Researcher: One aspartate stands out at this site, lying in a loop directly after another at the end of a short strand. The target is a polymer-forming cytoskeletal protein from Bacillus: MKQSTALKWEDVSMGSMISIGGVTYTGRNIIVNNGQVIVDGVIQGQKLEEKNIIINADNFQGTLKCGYSTVVNGNINGDVESNGSVTCDGVGGSVSAGGSVRCDDVKGSVSAGGSVNCGNIGGSVMAGGSIKHR

The starting binder is a nanobody: QVQLQESGGGLVQPGGSLRLSCAASGLTFSISEMSWYRQAPGKERELVATTNVILDTTQYADSVKGRFTISRDNAKNTVSLQMNSLKPEDTAVYYCNLVRKRYPGSDDYWGQGTQVTVSS

In silico complex, binder last:
Amino acid sequence: MKQSTALKWEDVSMGSMISIGGVTYTGRNIIVNNGQVIVDGVIQGQKLEEKNIIINADNFQGTLKCGYSTVVNGNINGDVESNGSVTCDGVGGSVSAGGSVRCDDVKGSVSAGGSVNCGNIGGSVMAGGSIKHR
Amino acid sequence: QVQLQESGGGLVQPGGSLRLSCAASGLTFSISEMSWYRQAPGKERELVATTNVILDTTQYADSVKGRFTISRDNAKNTVSLQMNSLKPEDTAVYYCNLVRKRYPGSDDYWGQGTQVTVSS
Repeated sequence: MKQSTALKWEDVSMGSMISIGGVTYTGRNIIVNNGQVIVDGVIQGQKLEEKNIIINADNFQGTLKCGYSTVVNGNINGDVESNGSVTCDGVGGSVSAGGSVRCDDVKGSVSAGGSVNCGNIGGSVMAGGSIKHR
Repeated sequence: QVQLQESGGGLVQPGGSLRLSCAASGLTFSISEMSWYRQAPGKERELVATTNVILDTTQYADSVKGRFTISRDNAKNTVSLQMNSLKPEDTAVYYCNLVRKRYPGSDDYWGQGTQVTVSS
């Protein structure tokens, strides 16, 4: 039994791992804004260095919300939201971007302020620019 | 460096069963599709079963429907193919294929294959 859940009585298997800017976090709801990472409503330590933050995910089970454009290497099994553009591999939920969306397969819907260029999209597609998908 | 190793092949009598497994090492990224292919002597490689992890879909070749089942073992991080009611026509080298699909392309990874022989 791990000690990582001292404030909770739940199983230590809650949440999934994700790497943001080279730092690993465990949780389900991830917010990244101005270098600040928030995990399940809890503000995480030091702000990350401000530059193009790269996210690495191995089928992350949860949601990701970013204040800026985001690049995700790997799959997010949940929703992805960004105020900027989104580039990712596969998304098991829906994608919402203020800018363009460039992903592969998306199980849910895709909404972009700019263009959409994706693989297969299971839900609806809404874009301010062009739409290209399989 | 990603390496795939198939196991579970062998010689079996018609009507028998085998379970193939595919173990990946060196995998540092998410996989989008997992598939089994087979190639019989003198024939082209053909798709046997495929599962798309993102869209949550699974498809089988008509010749194996109802007899073969593709599955993932999350505890072992492996993909497997349960082969029941085997026929001589299933004799082939079976290959595991993993695909990372990303914009704008995809990366394919292949195992070296495992021999399945169905003979009386």

Modeller: That is the target's Asp105, beside Asp104 and near Asp89. Numbering runs sequentially along each chain and follows no antibody scheme. Every structure and binding effect here is a computed prediction, and none is measured. Each round's swaps go into the parent, the best design so far.

Researcher: The first round is S30D/R100W. In the binder's CDR1, Ser30 hydrogen-bonds to the target's Asp58 and the backbone of Ala57, Asn59 and Asn75. In CDR3, Arg100 forms a salt bridge with Asp89. Are the swaps likely to harm binding?

Modeller: Yes, likely very harmful, with no reliable pose. Adding a negative charge and removing a positive one probably suits this acidic surface poorly.

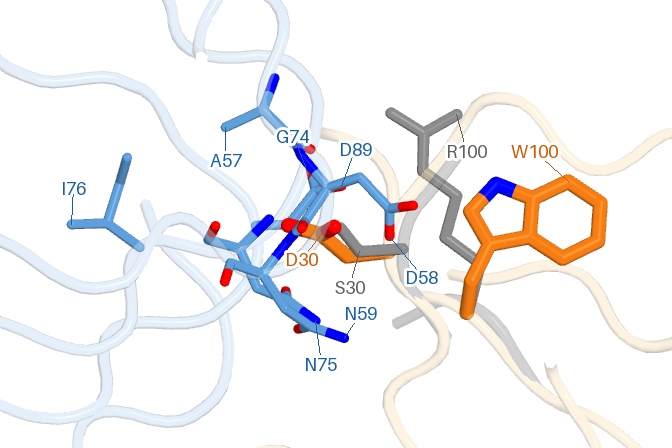
S30D/R100W near the target's Asp58, Asn75 and Asp89, with old side chains gray, new ones orange and target residues blue. Each close-up shows one of several predicted models, with close polar atoms joined by dashes; the text counts only contacts that most of the models share.

Researcher: Take D56E/R102A. The binder's Asp56, in CDR2, grazes the target's Lys107, and its Arg102, in CDR3, rests against Asp89. Is this predicted to strengthen or weaken binding?

Modeller: Predicted to weaken it, leaving the placement uncertain. Alanine removes a positive charge beside an aspartate, a plausible cost, though the longer Glu56 may contribute.

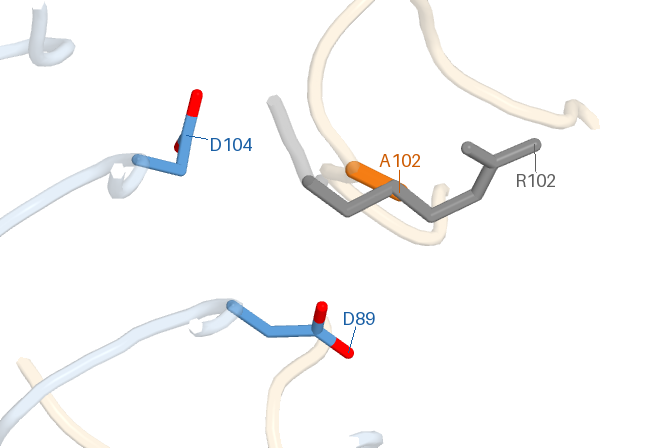
R102A beside the target's Asp89 and Asp104.

Researcher: In F29Y/I54N, the binder's Phe29 only brushes the target's Asp58, while Ile54 in CDR2 packs against Asn75, Gly90, Val91 and Asp105. Should this bind worse than the parent?

Modeller: Yes, far worse in prediction, with no settled pose. Polar asparagine may cover that patch less well than isoleucine, but Tyr29 could share the blame.

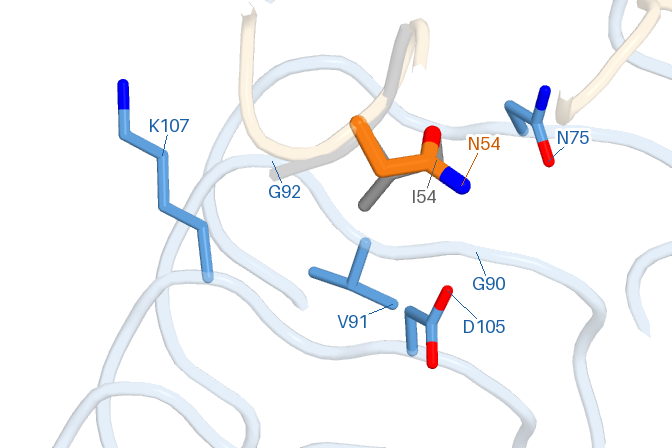
I54N among the target's Asn75, Gly90, Val91 and Asp105.

Researcher: The binder's Lys101 forms salt bridges with the target's Asp104 and Asp105, though it lies near the like-charged Arg134. Its neighbour Arg102 leans on Asp89. Does K101S/R102G help or hurt?

Modeller: It is predicted to hurt badly, and no dependable complex emerges. CDR3 probably misses the two positive charges facing the aspartates, and glycine may also loosen the loop.

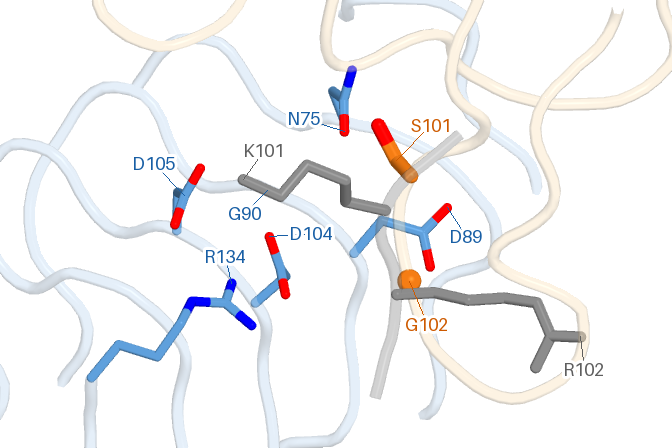
K101S/R102G facing the target's Asp89, Asp104 and Asp105.

Researcher: F29Y/R102F alters the binder's faint contact with the target's Asp58 and its packing against Asp89. What is the expected outcome?

Modeller: Probably much diminished binding, without a trustworthy pose. Phenylalanine offers a carboxylate neither charge nor conventional hydrogen bonds, although Tyr29 again confounds the reading.

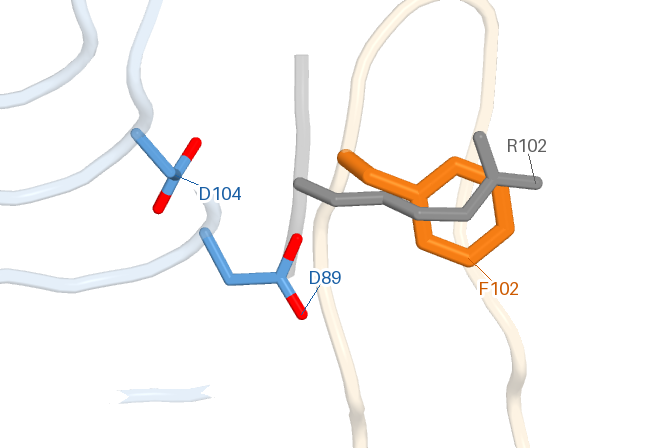
R102F next to the target's Asp89 and Asp104.

Researcher: Consider S32T/I54H. The binder's Ser32, in CDR1, skims the target's Asn75, and Ile54 covers the patch around Gly90 and Val91. Is this likely to be harmful?

Modeller: Yes, likely severely, with no convincing placement. Histidine's polar ring may fit poorly where an aliphatic side chain lay, and threonine adds bulk nearby.

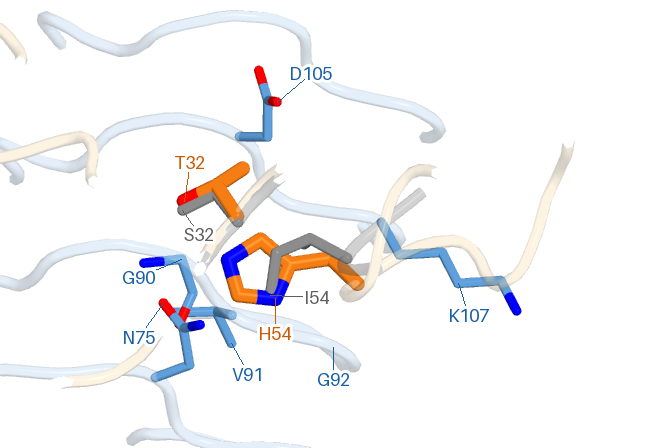
S32T/I54H near the target's Asn75, Gly90, Val91 and Asp105.

Researcher: I54V/Y103P changes the same isoleucine, along with the CDR3 tyrosine that lies against the target's Arg102, Cys103 and Asn117. Is it predicted to strengthen or weaken binding?

Modeller: Predicted to strengthen it, so this becomes the parent. The pose shifts. Val54 keeps the target's Gly90, Val91 and Asp105 but leaves Asn75, and Pro103 keeps the target's Arg102 and Asn117. The binder's Ser32 gains hydrogen bonds to Asp104 and Asp105, and Leu55 reaches Lys107. Proline may stiffen CDR3 favorably, but neither swap is isolated.

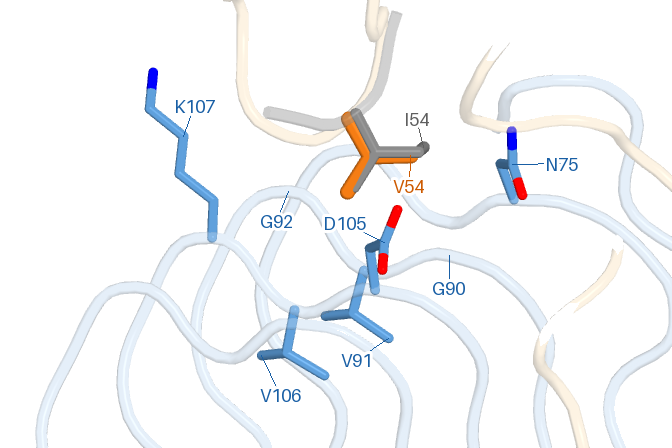
I54V by the target's Gly90, Val91 and Asp105.

Researcher: Next is K101R/R102F. The binder's Lys101 now has a salt bridge to the target's Asp105 and a backbone hydrogen bond to Asp104. Its Arg102 hydrogen-bonds to Asn73 and the Val72 backbone, packs along Thr87, Cys88 and Asp104, and pairs with Asp89. Should this bind worse than the parent?

Modeller: Yes, the prediction is far worse, with no credible pose. Arg101 preserves its charge, so I suspect the phenylalanine, which cannot sustain that polar network. The bulkier Arg101 may cost something too.

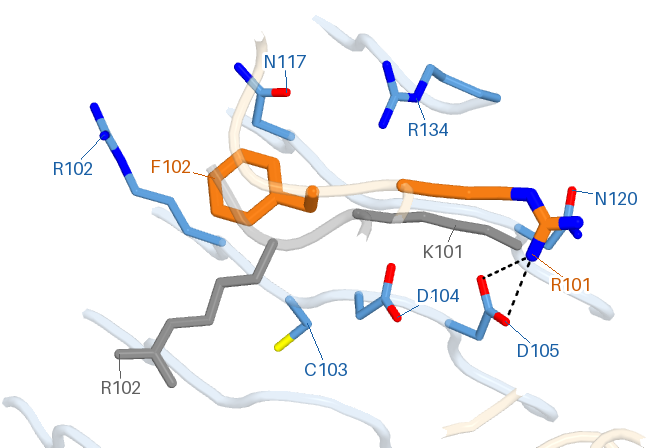
K101R/R102F near the target's Asp104, Asp105 and Arg134.

Researcher: Besides meeting those two aspartates, the binder's Lys101 lies against the target's Gly119 and Arg134. The binder's Pro104 hardly reaches the target's Arg102. Does K101H/P104D help or hurt?

Modeller: It is expected to hurt greatly, and the pose is unresolved. Mostly neutral histidine is unlikely to keep the salt bridge, while the new aspartate adds negative charge and removes proline's rigidity.

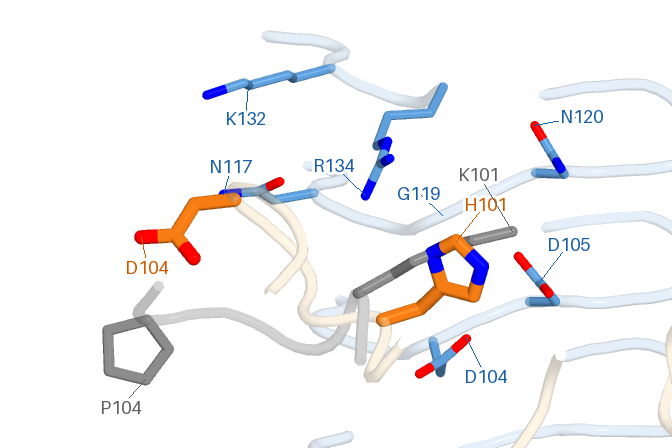
K101H/P104D near the target's Asp104, Asp105 and Arg134.

Researcher: In S32T/P103Y, the binder's Ser32 hydrogen-bonds to the target's Asp104 and Asp105, and Pro103 sits against the target's Arg102 and Asn117. What outcome is expected?

Modeller: Probably diminished binding, in a shifted pose. Tyr103 regains the target's Cys103 and hydrogen-bonds to Asn117 and, through its backbone, Asp89. Thr32, however, only grazes Asn75 and Asp105. The binder also loses Arg100's salt bridge and Lys101's backbone hydrogen bond. The gains, including a bond from Ser30 to the target's Asp58, apparently fail to repay those losses at the aspartates.

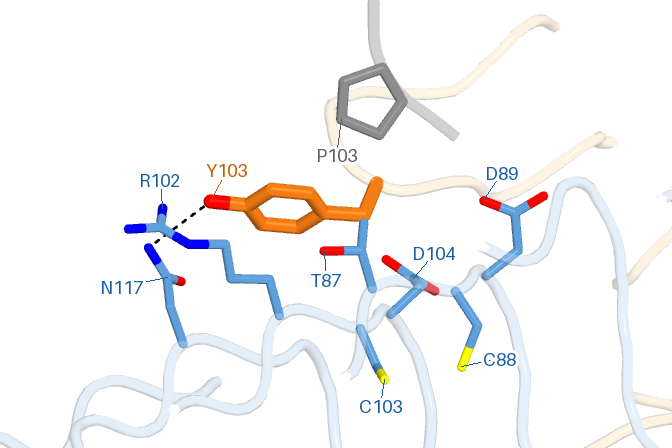
P103Y beside the target's Asp89, Arg102, Cys103 and Asn117.

Researcher: R102L/P103L replaces the binder arginine linking the target's Val72, Asn73 and Asp89, and the proline against Asn117. Is that likely to be harmful?

Modeller: Yes, likely very harmful, and no firm pose is found. Leucine side chains cannot supply arginine's hydrogen bonds, and without proline the loop may lose its shape.

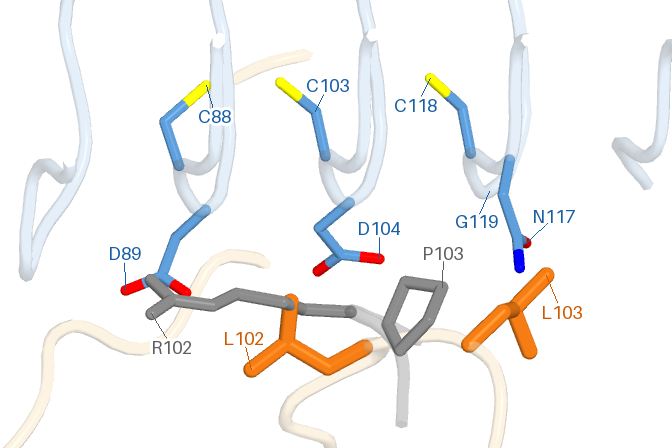
R102L/P103L near the target's Asp89, Asp104 and Asn117.

Researcher: L55G/R102Y changes that arginine and the binder's Leu55, which lies across the target's Asp105, Lys107 and Asn120. Is binding predicted to strengthen or weaken?

Modeller: Predicted to weaken sharply, with the placement in doubt. Glycine leaves no side chain to pack, and tyrosine's hydroxyl is probably a poor substitute for a charged group with several hydrogen-bond donors.

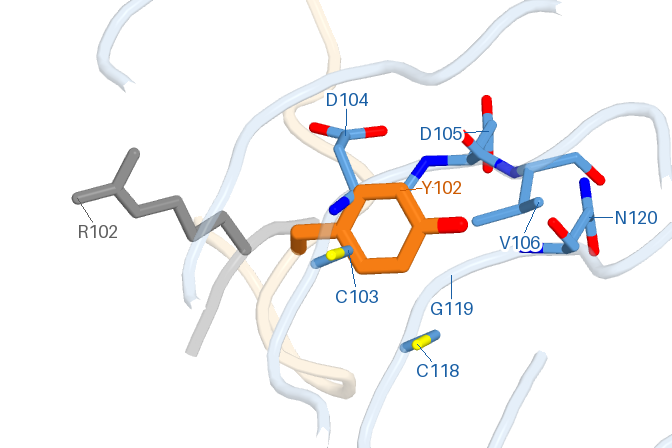
R102Y near the target's Cys103, Asp104 and Asp105.

Researcher: L55I/D56E involves the same leucine and the binder's Asp56, which in this parent forms a salt bridge with the target's Lys107. Should it bind worse?

Modeller: Yes, it is modelled as far worse, with no reliable pose. Both swaps conserve the chemistry, so the contacts offer no clear explanation. Exact shape and reach may matter here.

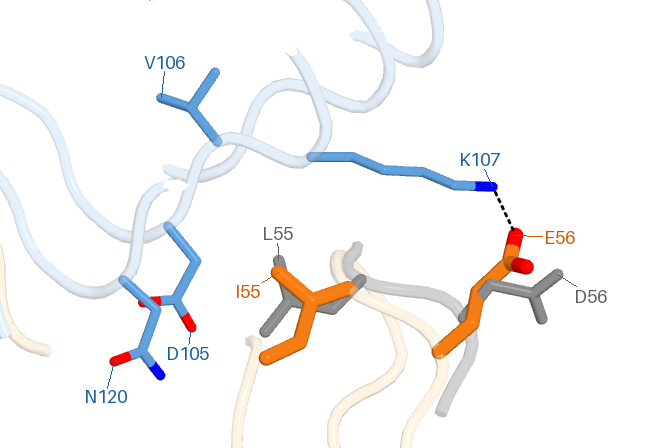
L55I/D56E by the target's Asp105, Lys107 and Asn120.

Researcher: The binder's Ser30 currently rests against the target's Gly74 and Asn75, and its Ser106, in CDR3, hydrogen-bonds to Arg134. Does S30G/S106N help or hurt?

Modeller: It is predicted to help greatly, and becomes the parent. Gly30 makes a backbone hydrogen bond to the target's Asp89, while Asn106 holds no consistent contact. The binder's Ile31 gains a backbone hydrogen bond to Asn75, and Val54 reaches the target's Val106. Glycine may let CDR1 settle closer, though an indirect effect of Asn106 remains possible.

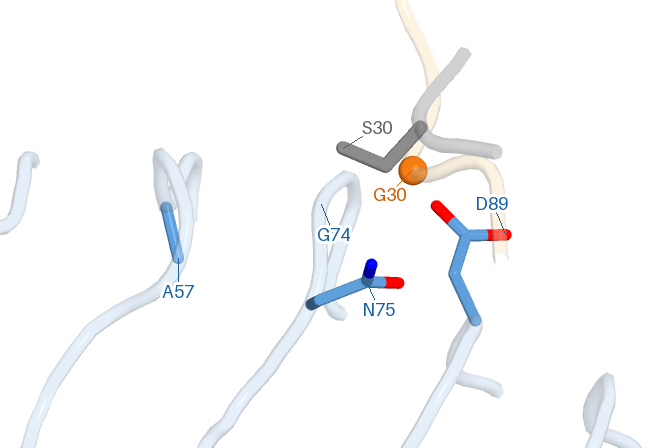
S30G near the target's Gly74, Asn75 and Asp89.

Researcher: In V54L/R102L, the binder's Val54 touches the target's Gly90, Asp105 and Val106, and its Arg102 still bonds to Val72, Asn73 and Asp89. What is the expected outcome?

Modeller: Probably greatly diminished binding, with no dependable pose. Losing the arginine's network could account for it, so this says little about Leu54 itself.

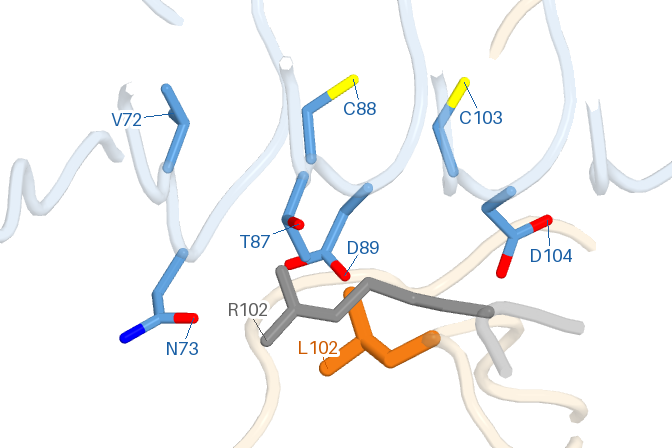
R102L among the target's Val72, Asn73, Thr87 and Asp89.

Researcher: I31V/V54I changes that valine and the binder's Ile31, whose backbone hydrogen-bonds to the target's Asn75. Is it likely to be harmful?

Modeller: No, likely beneficial, and both swaps are kept. Val31 retains the backbone bond. Ile54 adds the target's Asn75 and Val91 to the valine's contacts, so its extra carbon probably fills the patch better, though Val31 may contribute. This also suggests that the earlier gain from I54V/Y103P owed more to the proline.

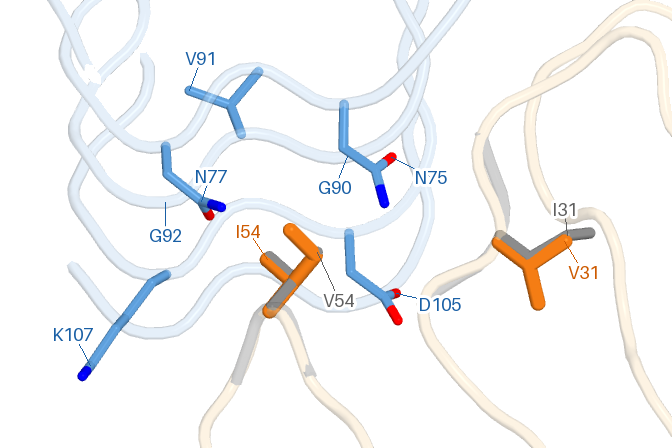
I31V/V54I near the target's Asn75, Gly90, Val91 and Asp105.

Researcher: Which design is best overall?

Modeller: That one, carrying S30G/I31V/Y103P/S106N, with the original Ile54 restored. It has a confident modelled interface and is predicted to bind far better than the start: QVQLQESGGGLVQPGGSLRLSCAASGLTFGVSEMSWYRQAPGKERELVATTNVILDTTQYADSVKGRFTISRDNAKNTVSLQMNSLKPEDTAVYYCNLVRKRPPGNDDYWGQGTQVTVSS

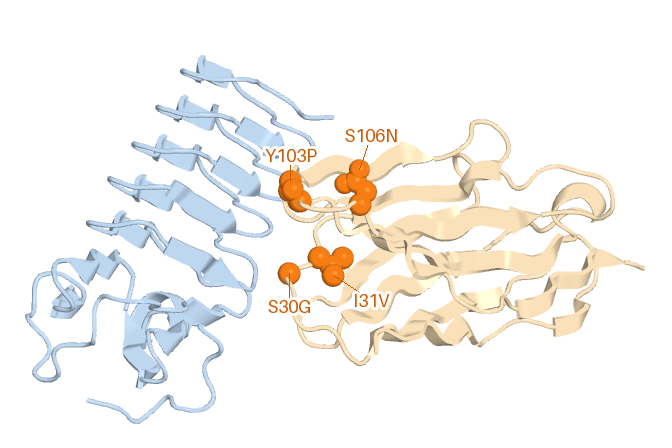
The final complex, with the target pale blue, the binder pale orange and side chains that differ from the start as orange spheres.

Researcher: What does this target want from a binder?

Modeller: The predictions favor positive charges and hydrogen-bond donors facing its Asp89, Asp104 and Asp105. On the binder, Arg100 and Arg102 pair with Asp89, and Arg102 also reaches Val72 and Asn73. Lys101 pairs with Asp105, while small polar Ser32 bonds to both adjacent aspartates and Asn52 to Asp105.

Around that core, they favor a branched aliphatic residue at binder position 54 over the target's Gly90 and Val91, Leu55 against Asp105 and Asn120, and Pro103 against Asn117. In CDR1, Gly30 and Val31 offer backbone bonds to Asp89 and Asn75.

They disfavor removing the CDR3 positive charges, especially Arg102, adding acidic residues near the aspartates, and placing asparagine or histidine at 54. Even conservative swaps at 32, 55 and 56 appear only in designs predicted to bind worse. Because the swaps all come in pairs, each single-position preference remains an inference.